# Design review of a nanobody against a YdhG-like domain-containing protein

The target was a YdhG-like domain-containing protein, possibly represented here by a single domain.

Target sequence: MDKSKIQFKTIDDYIAPFPKNVRNILKELRLAIKETAPKVEETISYGIPTFDLNGRHLVHFAAYKNHIGFYPTQSGIQTFKNDLSSFKTSTGTIQFPLNKPIPFDLIKKIVKFRVKETESRKE

The site ran from a loop carrying target I6, F8 and K9, through a helix bearing D13 and A16, into the P17–F18–P19 loop and on to helical R23. Target Y64 and K65 lay in a neighbouring loop. All structures and binding outcomes were computational predictions, and none was measured.

Starting nanobody (VHH, 117 residues): QWQLVESGGGLVQAGGSLRLSCTASGFTYRIDSMGWYRQTAGNEREWVAFIYDDGDTWYADSVKGRFTISRDNAKNTVYLQMNSLKPEDTAVYYCAALSLEAGLFSWGQGTPVTVSS

Co-folded model of the target and the binder:
């Protein structure tokens, strides 16, 4: 079966099939992003929850077997490199393990940075 | 490889009932949830109801109180009892299943439901 063919309409549609503990984390993450960046528009891109600001992708997130993937772009990761030292990172992606507390305060700081960065890039 | 096979769709008058069923077969991965999406003409699929491996259930607001999801674990089968059907429930209904262990989210070919006024 080809998972890449699945097209969700809303973030609620994406969240629905996950277990309760994962659904609660995803709902809290969604709320944290929207509270931090109230002008974002919710959408689905690349098959995952996406938050757009000024027509540009601000951040994404997704749930996996053992972690949450958070996608603040490479600039978000580089800027917060020291704060992220205990987490696995790759190009554009941070992994937050499901068996540890999700660092929502850090996530909000990264989202604030991405908002400032996105608003300064009117090009 | 595993399959989801839906049945029970059809034509029914408004106020009527239908019972959909969906059976998962073909693999031994743990299934964390099974449920239903629906798609009306010209729209993307929207979730309807899910049942999870702990027995918890969750319903979209538009069907809450009218639809009931249940599961027979011995048969790997989920049922959607749809009561008090309305014309706006007309859609193709897709069974879906998630296995985090396998990294799989899948759905079947769909079963059409038409509710006439």
């Amino acid at each position: 079966m080809d998972k890449s063919k699945i097209q969700f309409k809303t973030i609620d549609d994406y969240i629905a099939p996950f277990p309760k503990n994962v659904r609660n984390i995803l709902k809290e993450l969604r709320l944290a992003i929207k509270e931090t960046a109230p002008k974002v528009e919710e959408t689905i891109s690349y098959g995952i929850p996406t938050f757009d600001l000024n027509g540009r992708h601000l951040v994404h997130f997704a749930a996996y077997k053992n972690h949450i993937g958070f996608y603040p772009t490479q600039s978000g990761i580089q800027t917060f490199k020291n704060d992220l030292s205990s987490f696995k990172t790759s190009t554009g992606t941070i992994q937050f393990p499901l068996n540890k507390p999700i660092p929502f305060d850090l996530i909000k700081k990264i989202v604030k940075f991405r908002v400032k960065e996105t608003e300064s890039r009117k090009e | 490889q595993w399959q989801l096979v839906e049945s029970g769709g059809g034509l029914v008058q408004a106020g009527g009932s239908l019972r959909l069923s969906c059976t998962a077969s073909g693999f031994t991965y743990r299934i964390d949830s099974m449920g239903w999406y629906r798609q009306t003409a010209g729209n993307e699929r929207e979730w309807v109801a899910f049942i999870y491996d702990d027995g918890d259930t969750w319903y979209a607001d538009s069907v809450k109180g009218r639809f009931t999801i249940s599961r027979d674990n011995a048969k790997n089968t989920v049922y959607l009892q749809m009561n008090s059907l309305k014309p706006e429930d007309t859609a193709v209904y897709y069974c879906a299943a998630l296995s985090l262990e396998a990294g799989l989210f899948s759905w079947g070919q769909g079963t059409p439901v038409t509710v006439s006024s």

Numbering is sequential along each chain and follows no antibody scheme. The starting design met the target through all three CDRs and through framework residues Y37, E44, W47 and W107. It served as the first lead, and each design was made from the lead of the time.

## 1. S33G/L104R

Compared with the starting design, S33G/L104R was predicted to reduce affinity greatly. Binder S33, in CDR1, had hydrogen-bonded to the backbone of target P17, while L104, in CDR3, had no consistent contact. Glycine removed the bonding hydroxyl, a plausible cost, but the variant could not be placed reliably and the two effects could not be separated. Neither mutation was kept.

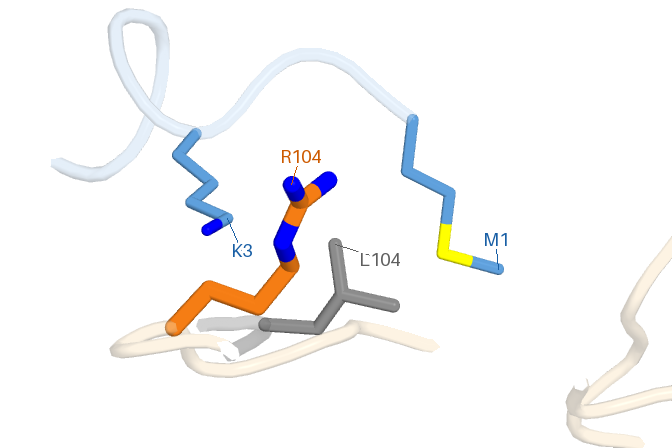
L104R laid onto the earlier design's pose, with the old side chain gray, the new one orange and target M1 and K3 blue. In every panel, a dashed line is a polar contact in that particular model; the text goes by what most predictions agree on, which may be fewer bonds.

## 2. L98Q

With L98Q, the binder was predicted to bind far less tightly than the current lead. L98, in CDR3, had rested against target P17 and F18, and without it no dependable binding orientation emerged. Glutamine is close to leucine in size, so its polar amide was probably a poor partner for those nonpolar rings. Leucine stayed.

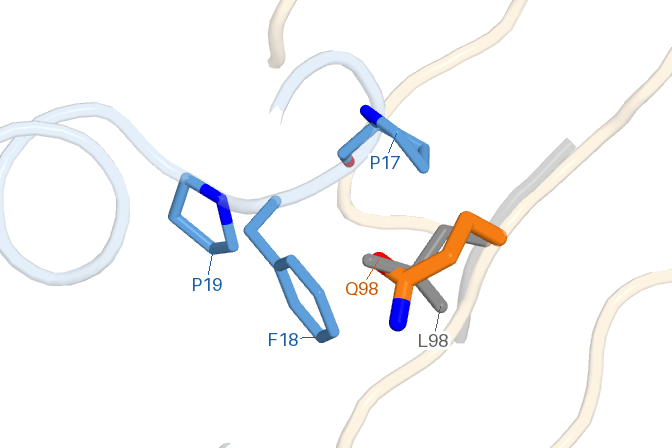
L98Q beside target P17, F18 and P19.

## 3. S33A/L104R

For predicted binding, S33A/L104R was very harmful and was dropped. Alanine, like glycine, could not supply the side-chain hydrogen bond to target P17, and the binder's placement was again uncertain. Both pairs also contained L104R, however, so an added positive charge near this lysine-rich target remained another possible cause.

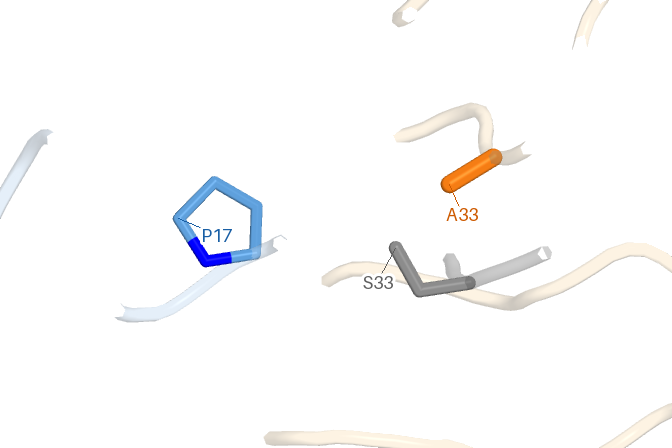
S33A beside target P17.

## 4. L104T

Set against the current lead, L104T was about equal in predicted binding. Neither leucine nor threonine held a steady contact with the target, which probably explained why a smaller, more polar side chain was tolerated. This did not establish whether a charge would be. The lead was unchanged.

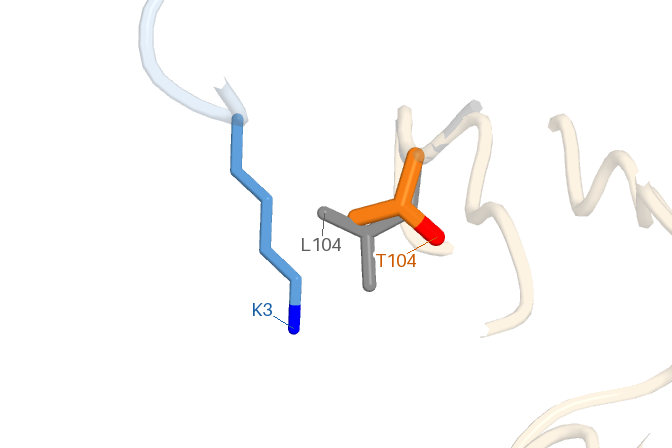
L104T with target K3.

## 5. S33W/L104D

S33W/L104D sharply diminished predicted binding. Tryptophan put a bulky ring where serine had bonded to the backbone of target P17, and aspartate added negative charge at binder position 104. No reliable complex resulted, and the pair was discarded. Loss of S33 was common to designs 1, 3 and 5, but so was a charge at 104, leaving the cause unresolved.

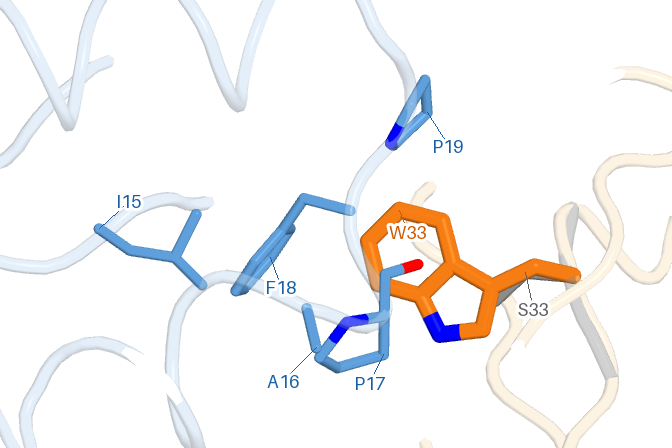
S33W laid onto the earlier design's pose, with target I15, A16, P17, F18 and P19.

## 6. G103N

Compared with the current lead, G103N was predicted to enhance affinity. Glycine at this CDR3 position had made no persistent contact, whereas asparagine brushed target M1 and Y64. Such light contact explained the gain only in part, and replacing a flexible glycine may also have steadied the loop. This design became the current lead.

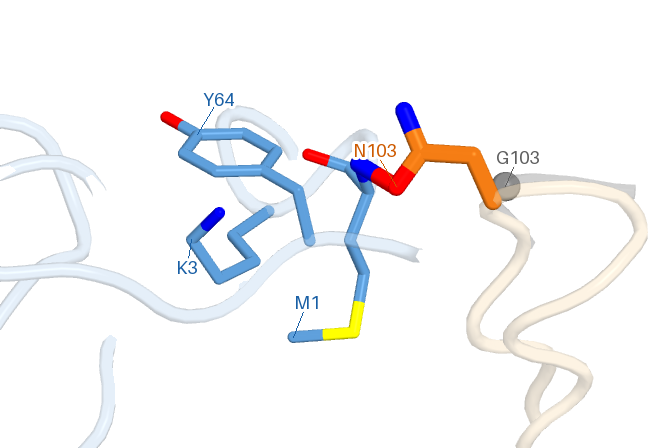
G103N with target M1, K3 and Y64.

## 7. F50W

With F50W, the modelled binder appeared to bind much less tightly. Tryptophan at this CDR2 position still lay against target A16 and P17, but the binder shifted. Framework Y37 lost its packing on target F8 and its hydrogen bond to the D13 backbone. Binder W47 took over those contacts while losing its own backbone hydrogen bond to D13. The larger ring apparently fitted only by displacing the framework, and F50 was retained.

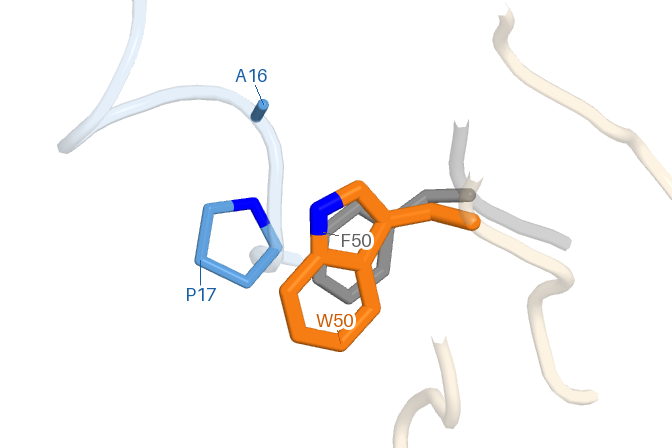
F50W beside target A16 and P17.

## 8. L98W

L98W was severely harmful to predicted binding and was not adopted. Leucine's packing on target P17 and F18 gave way to a complex too uncertain to interpret. Tryptophan is also hydrophobic but much larger, so together with L98Q the result suggested that this position needed both nonpolar character and a suitable size.

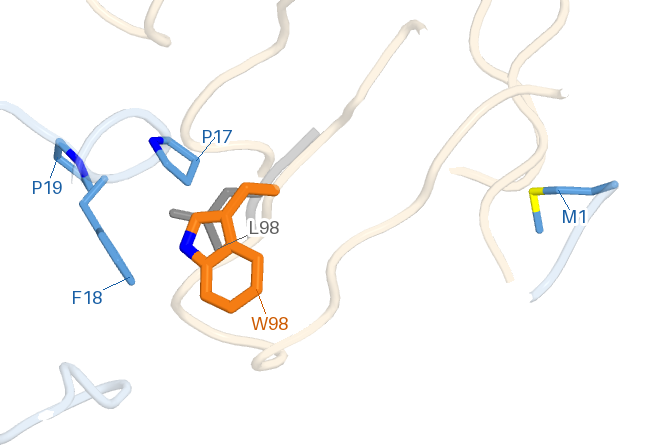
L98W with target M1, P17, F18 and P19.

## 9. W58N

Set against the current lead, W58N was superior in predicted binding. In CDR2, tryptophan had leaned on target K27, while asparagine only grazed R23. A small polar residue may have suited this charged edge better than a large ring, although the contacts alone did not explain the improvement. W58N joined G103N in the current lead.

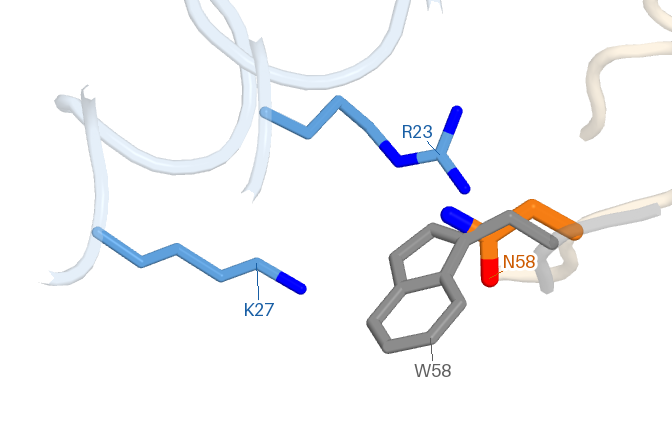
W58N with target R23 and K27.

## 10. Y52T

Y52T diminished predicted binding. Binder Y52, in CDR2, had packed against target P17, F18 and R23 and hydrogen-bonded to both R23 and the A16 backbone. Threonine merely skimmed target P19. Binder N58 picked up a bond to the A16 backbone and packing on R23, while E44 lost contact with target Q7. The rearrangement evidently did not make up for the missing ring, and tyrosine stayed.

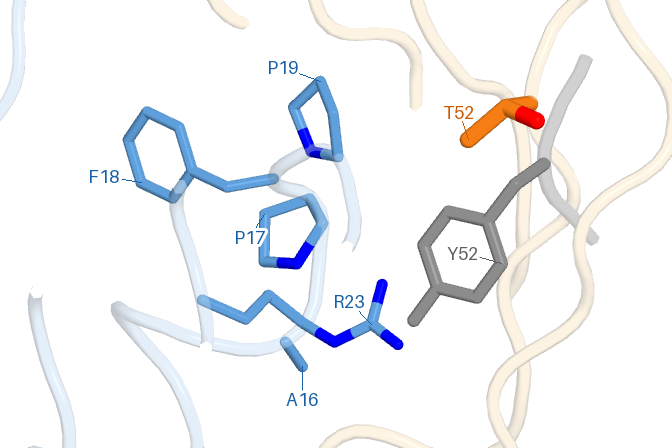
Y52T with target A16, P17, F18, P19 and R23.

## 11. L98I/L100E

Relative to the current lead, L98I/L100E was predicted to reduce affinity greatly. In CDR3, L98 had covered target P17 and F18, and L100 had covered F18, P19 and K65. The variant had no trustworthy placement and was set aside. Burying glutamate against nonpolar rings could have been costly even with K65 nearby, but the different branching of isoleucine could also have contributed.

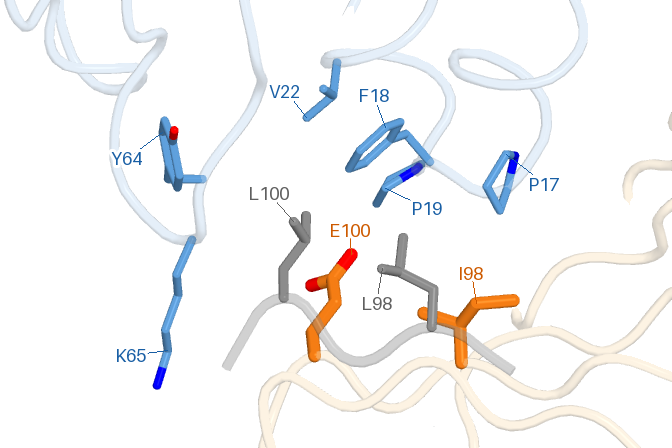
L98I/L100E with target P17, F18, P19, V22, Y64 and K65.

## 12. L100V

With L100V, the binder was expected to bind less tightly. Valine kept contact with target P19 and K65 but no longer reached F18. In the framework, Y37 also lost its packing on target D13, and W107 on F8. Valine preserved the hydrophobic character, so its shorter reach was the likely problem. Leucine was kept.

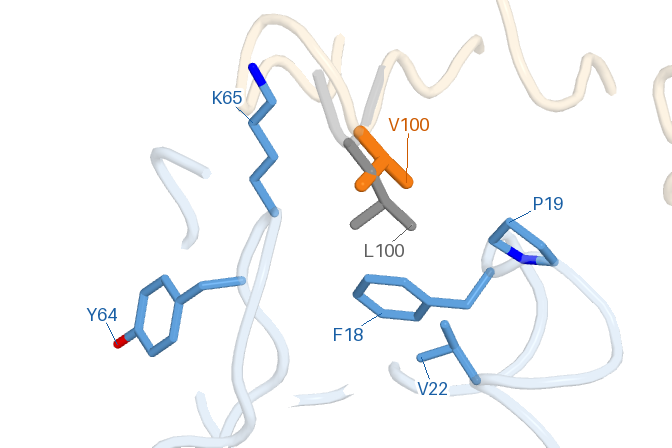
L100V with target F18, P19, V22, Y64 and K65.

## 13. L100Y

For predicted binding, L100Y was harmful. Tyrosine retained target F18, P19 and K65 and added V22 and Y64, yet binder E44 lost target Q7 and binder F105 lost target I6. Broader local contact thus came with losses across the site. Taken with L100V, this suggested that leucine's intermediate size seated the whole binder better, and L100 remained.

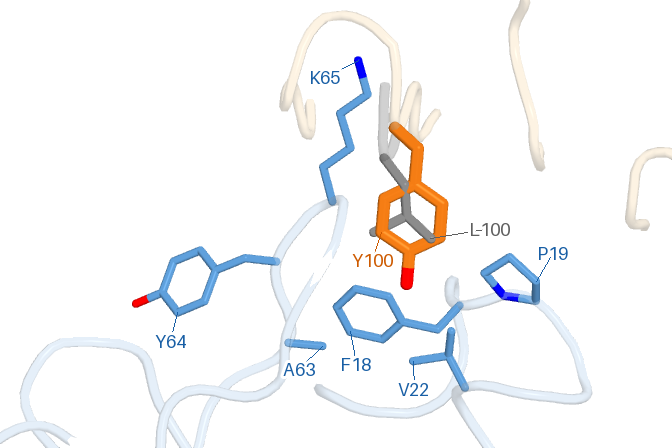
L100Y with target F18, P19, V22, A63, Y64 and K65.

## 14. E101V/F105L

Against the current lead, E101V/F105L showed superior computed binding. In CDR3, glutamate 101 had scarcely met target K65, whereas valine packed against it, presumably along the lysine's hydrocarbon stem. Leucine 105 kept the phenylalanine's contacts with target F8 and P17 but gave up I6. Framework R45 now packed on that I6, and binder N103 settled against target Y64. Neither mutation was tested alone, so the credit belonged to the pair, and both entered the current lead.

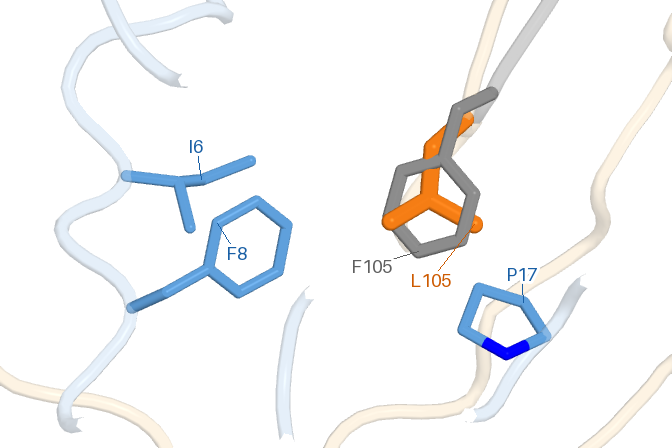
F105L beside target I6, F8 and P17.

## 15. F50T/Y52R

Predicted binding was greatly diminished by F50T/Y52R. The pair removed the CDR2 rings that had together covered target A16, P17, F18 and R23, along with the tyrosine's hydrogen-bonding hydroxyl. No convincing binding orientation remained. Lost packing was a likely cause, perhaps compounded by repulsion between the new arginine and target R23. Both mutations were dropped.

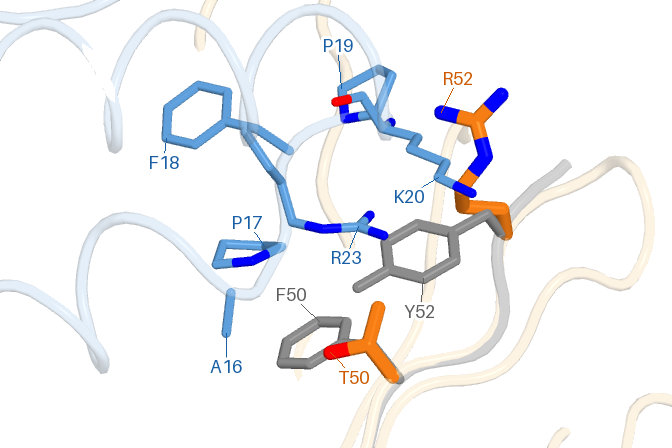
F50T/Y52R laid onto the earlier design's pose, with target A16, P17, F18, P19, K20 and R23.

## 16. Y52Q/N58D

Compared with the current lead, Y52Q/N58D was predicted to lower affinity. In place of the tyrosine's contacts, glutamine hydrogen-bonded to the backbone of target P17 and F18 and lay against P19. Position 58 went from a glancing contact with target R23 to a salt bridge, and binder D56 also bridged to R23. These polar gains, which compete with water, apparently did not repay the lost aromatic packing. The lead stood.

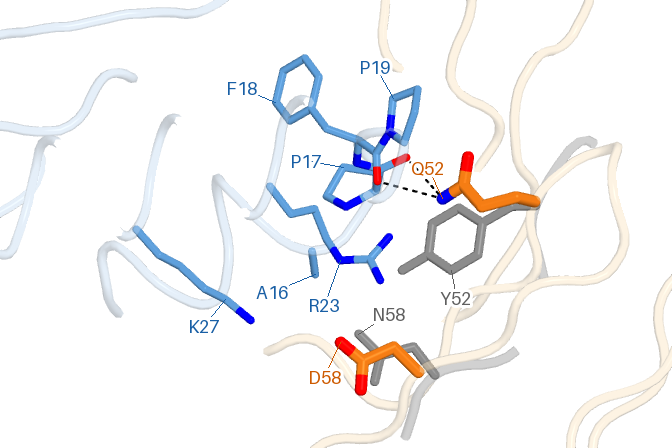
Y52Q/N58D with target A16, P17, F18, P19, R23 and K27.

## 17. D56Y

With D56Y, the modelled binder appeared to bind less tightly. D56, in CDR2, had formed a salt bridge with target R23 in the starting design but made only marginal contact with it in the current lead, as did tyrosine. The contacts therefore did not explain the loss, though removing a negative charge near the arginine may have mattered. Aspartate stayed.

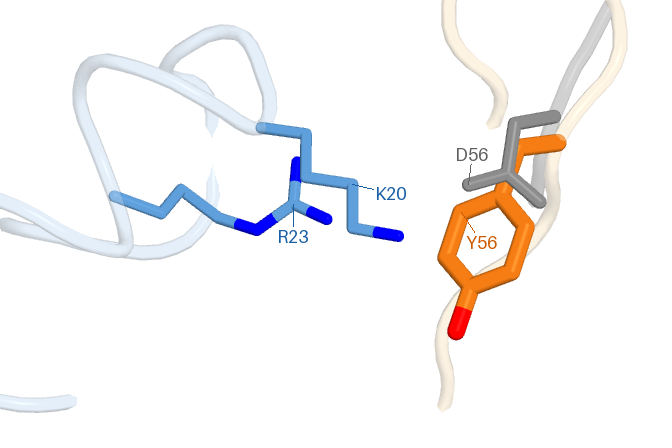
D56Y with target K20 and R23.

## 18. Y52M/L104F

Y52M/L104F was harmful to predicted binding and was not kept. Methionine packed on target P17, F18 and P19 but lacked the tyrosine's hydrogen bonds and its contact with R23. Position 104 still had no regular partner. Binder D56 gained packing on target K20 and a salt bridge with R23, and N58 bonded to the A16 backbone, while framework R45 lost its backbone bond with target K9. The loss of tyrosine was the likelier cause, although L104F was not excluded.

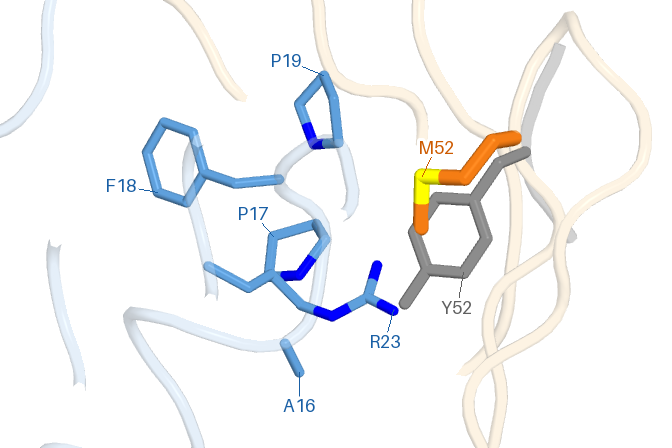
Y52M with target A16, P17, F18, P19 and R23.

## 19. N58T

Set against the current lead, N58T was essentially indistinguishable in predicted binding. Threonine, like asparagine, only brushed target R23, suggesting that either small polar residue would serve. Binder D56 gained a salt bridge with R23 without evident net benefit. N58 was retained.

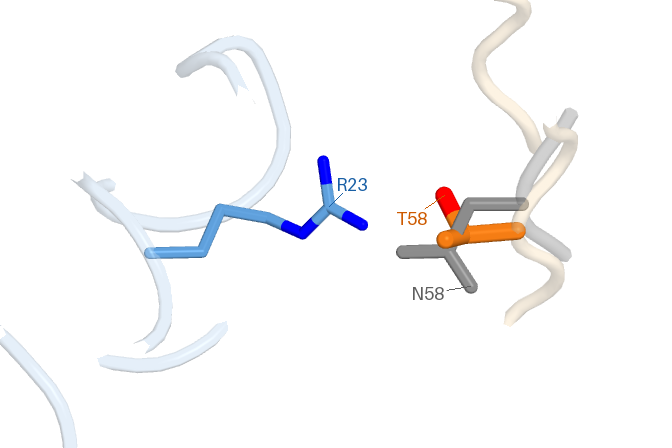
N58T beside target R23.

## The best design and what the target favored

The best design overall was design 14, which carried W58N/E101V/G103N/F105L. It was predicted to bind far better than the starting design, and its interface was modelled with confidence.

Final sequence: QWQLVESGGGLVQAGGSLRLSCTASGFTYRIDSMGWYRQTAGNEREWVAFIYDDGDTNYADSVKGRFTISRDNAKNTVYLQMNSLKPEDTAVYYCAALSLVANLLSWGQGTPVTVSS

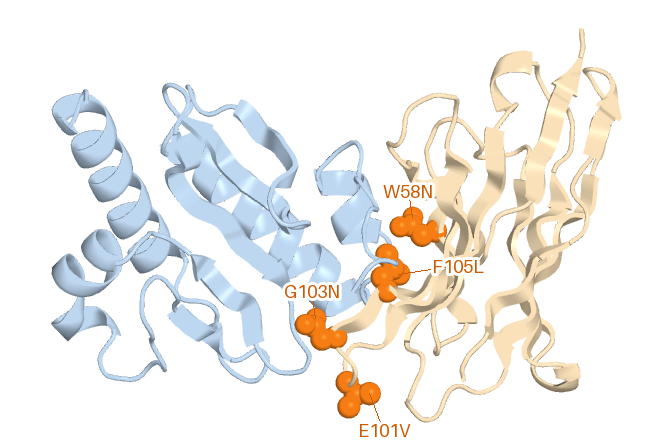
The whole final complex, with the target pale blue, the binder pale orange and side chains that differ from the start as orange spheres.

The predictions favored closely fitted nonpolar side chains around target P17, F18 and P19. Binder F50 was preferred to tryptophan, L98 to glutamine or tryptophan, and L100 to valine or tyrosine. Y52 combined ring packing with hydrogen bonds to target A16 and R23, and every design that replaced it fared worse. S33 and its bond to the P17 backbone also seemed worth preserving, although it was never changed alone.

The framework, left unmutated, held the other side of the site. Binder Y37 and W47 hydrogen-bonded to target D13, and Y37 and W107 packed on F8. The R45 backbone paired with target Q7 and K9, while E44 packed on K9 and E46 formed a salt bridge with it.

Around this core, the predictions favored a small polar residue at binder position 58, aspartate over tyrosine at 56, asparagine at 103 beside target Y64, and the aliphatic V101 and L105 together. Position 104 tolerated threonine, but charges there remained suspect. The predictions argued against enlarging or shortening the core side chains, placing polar groups against target P17 and F18, and trading aromatic packing for salt bridges to R23.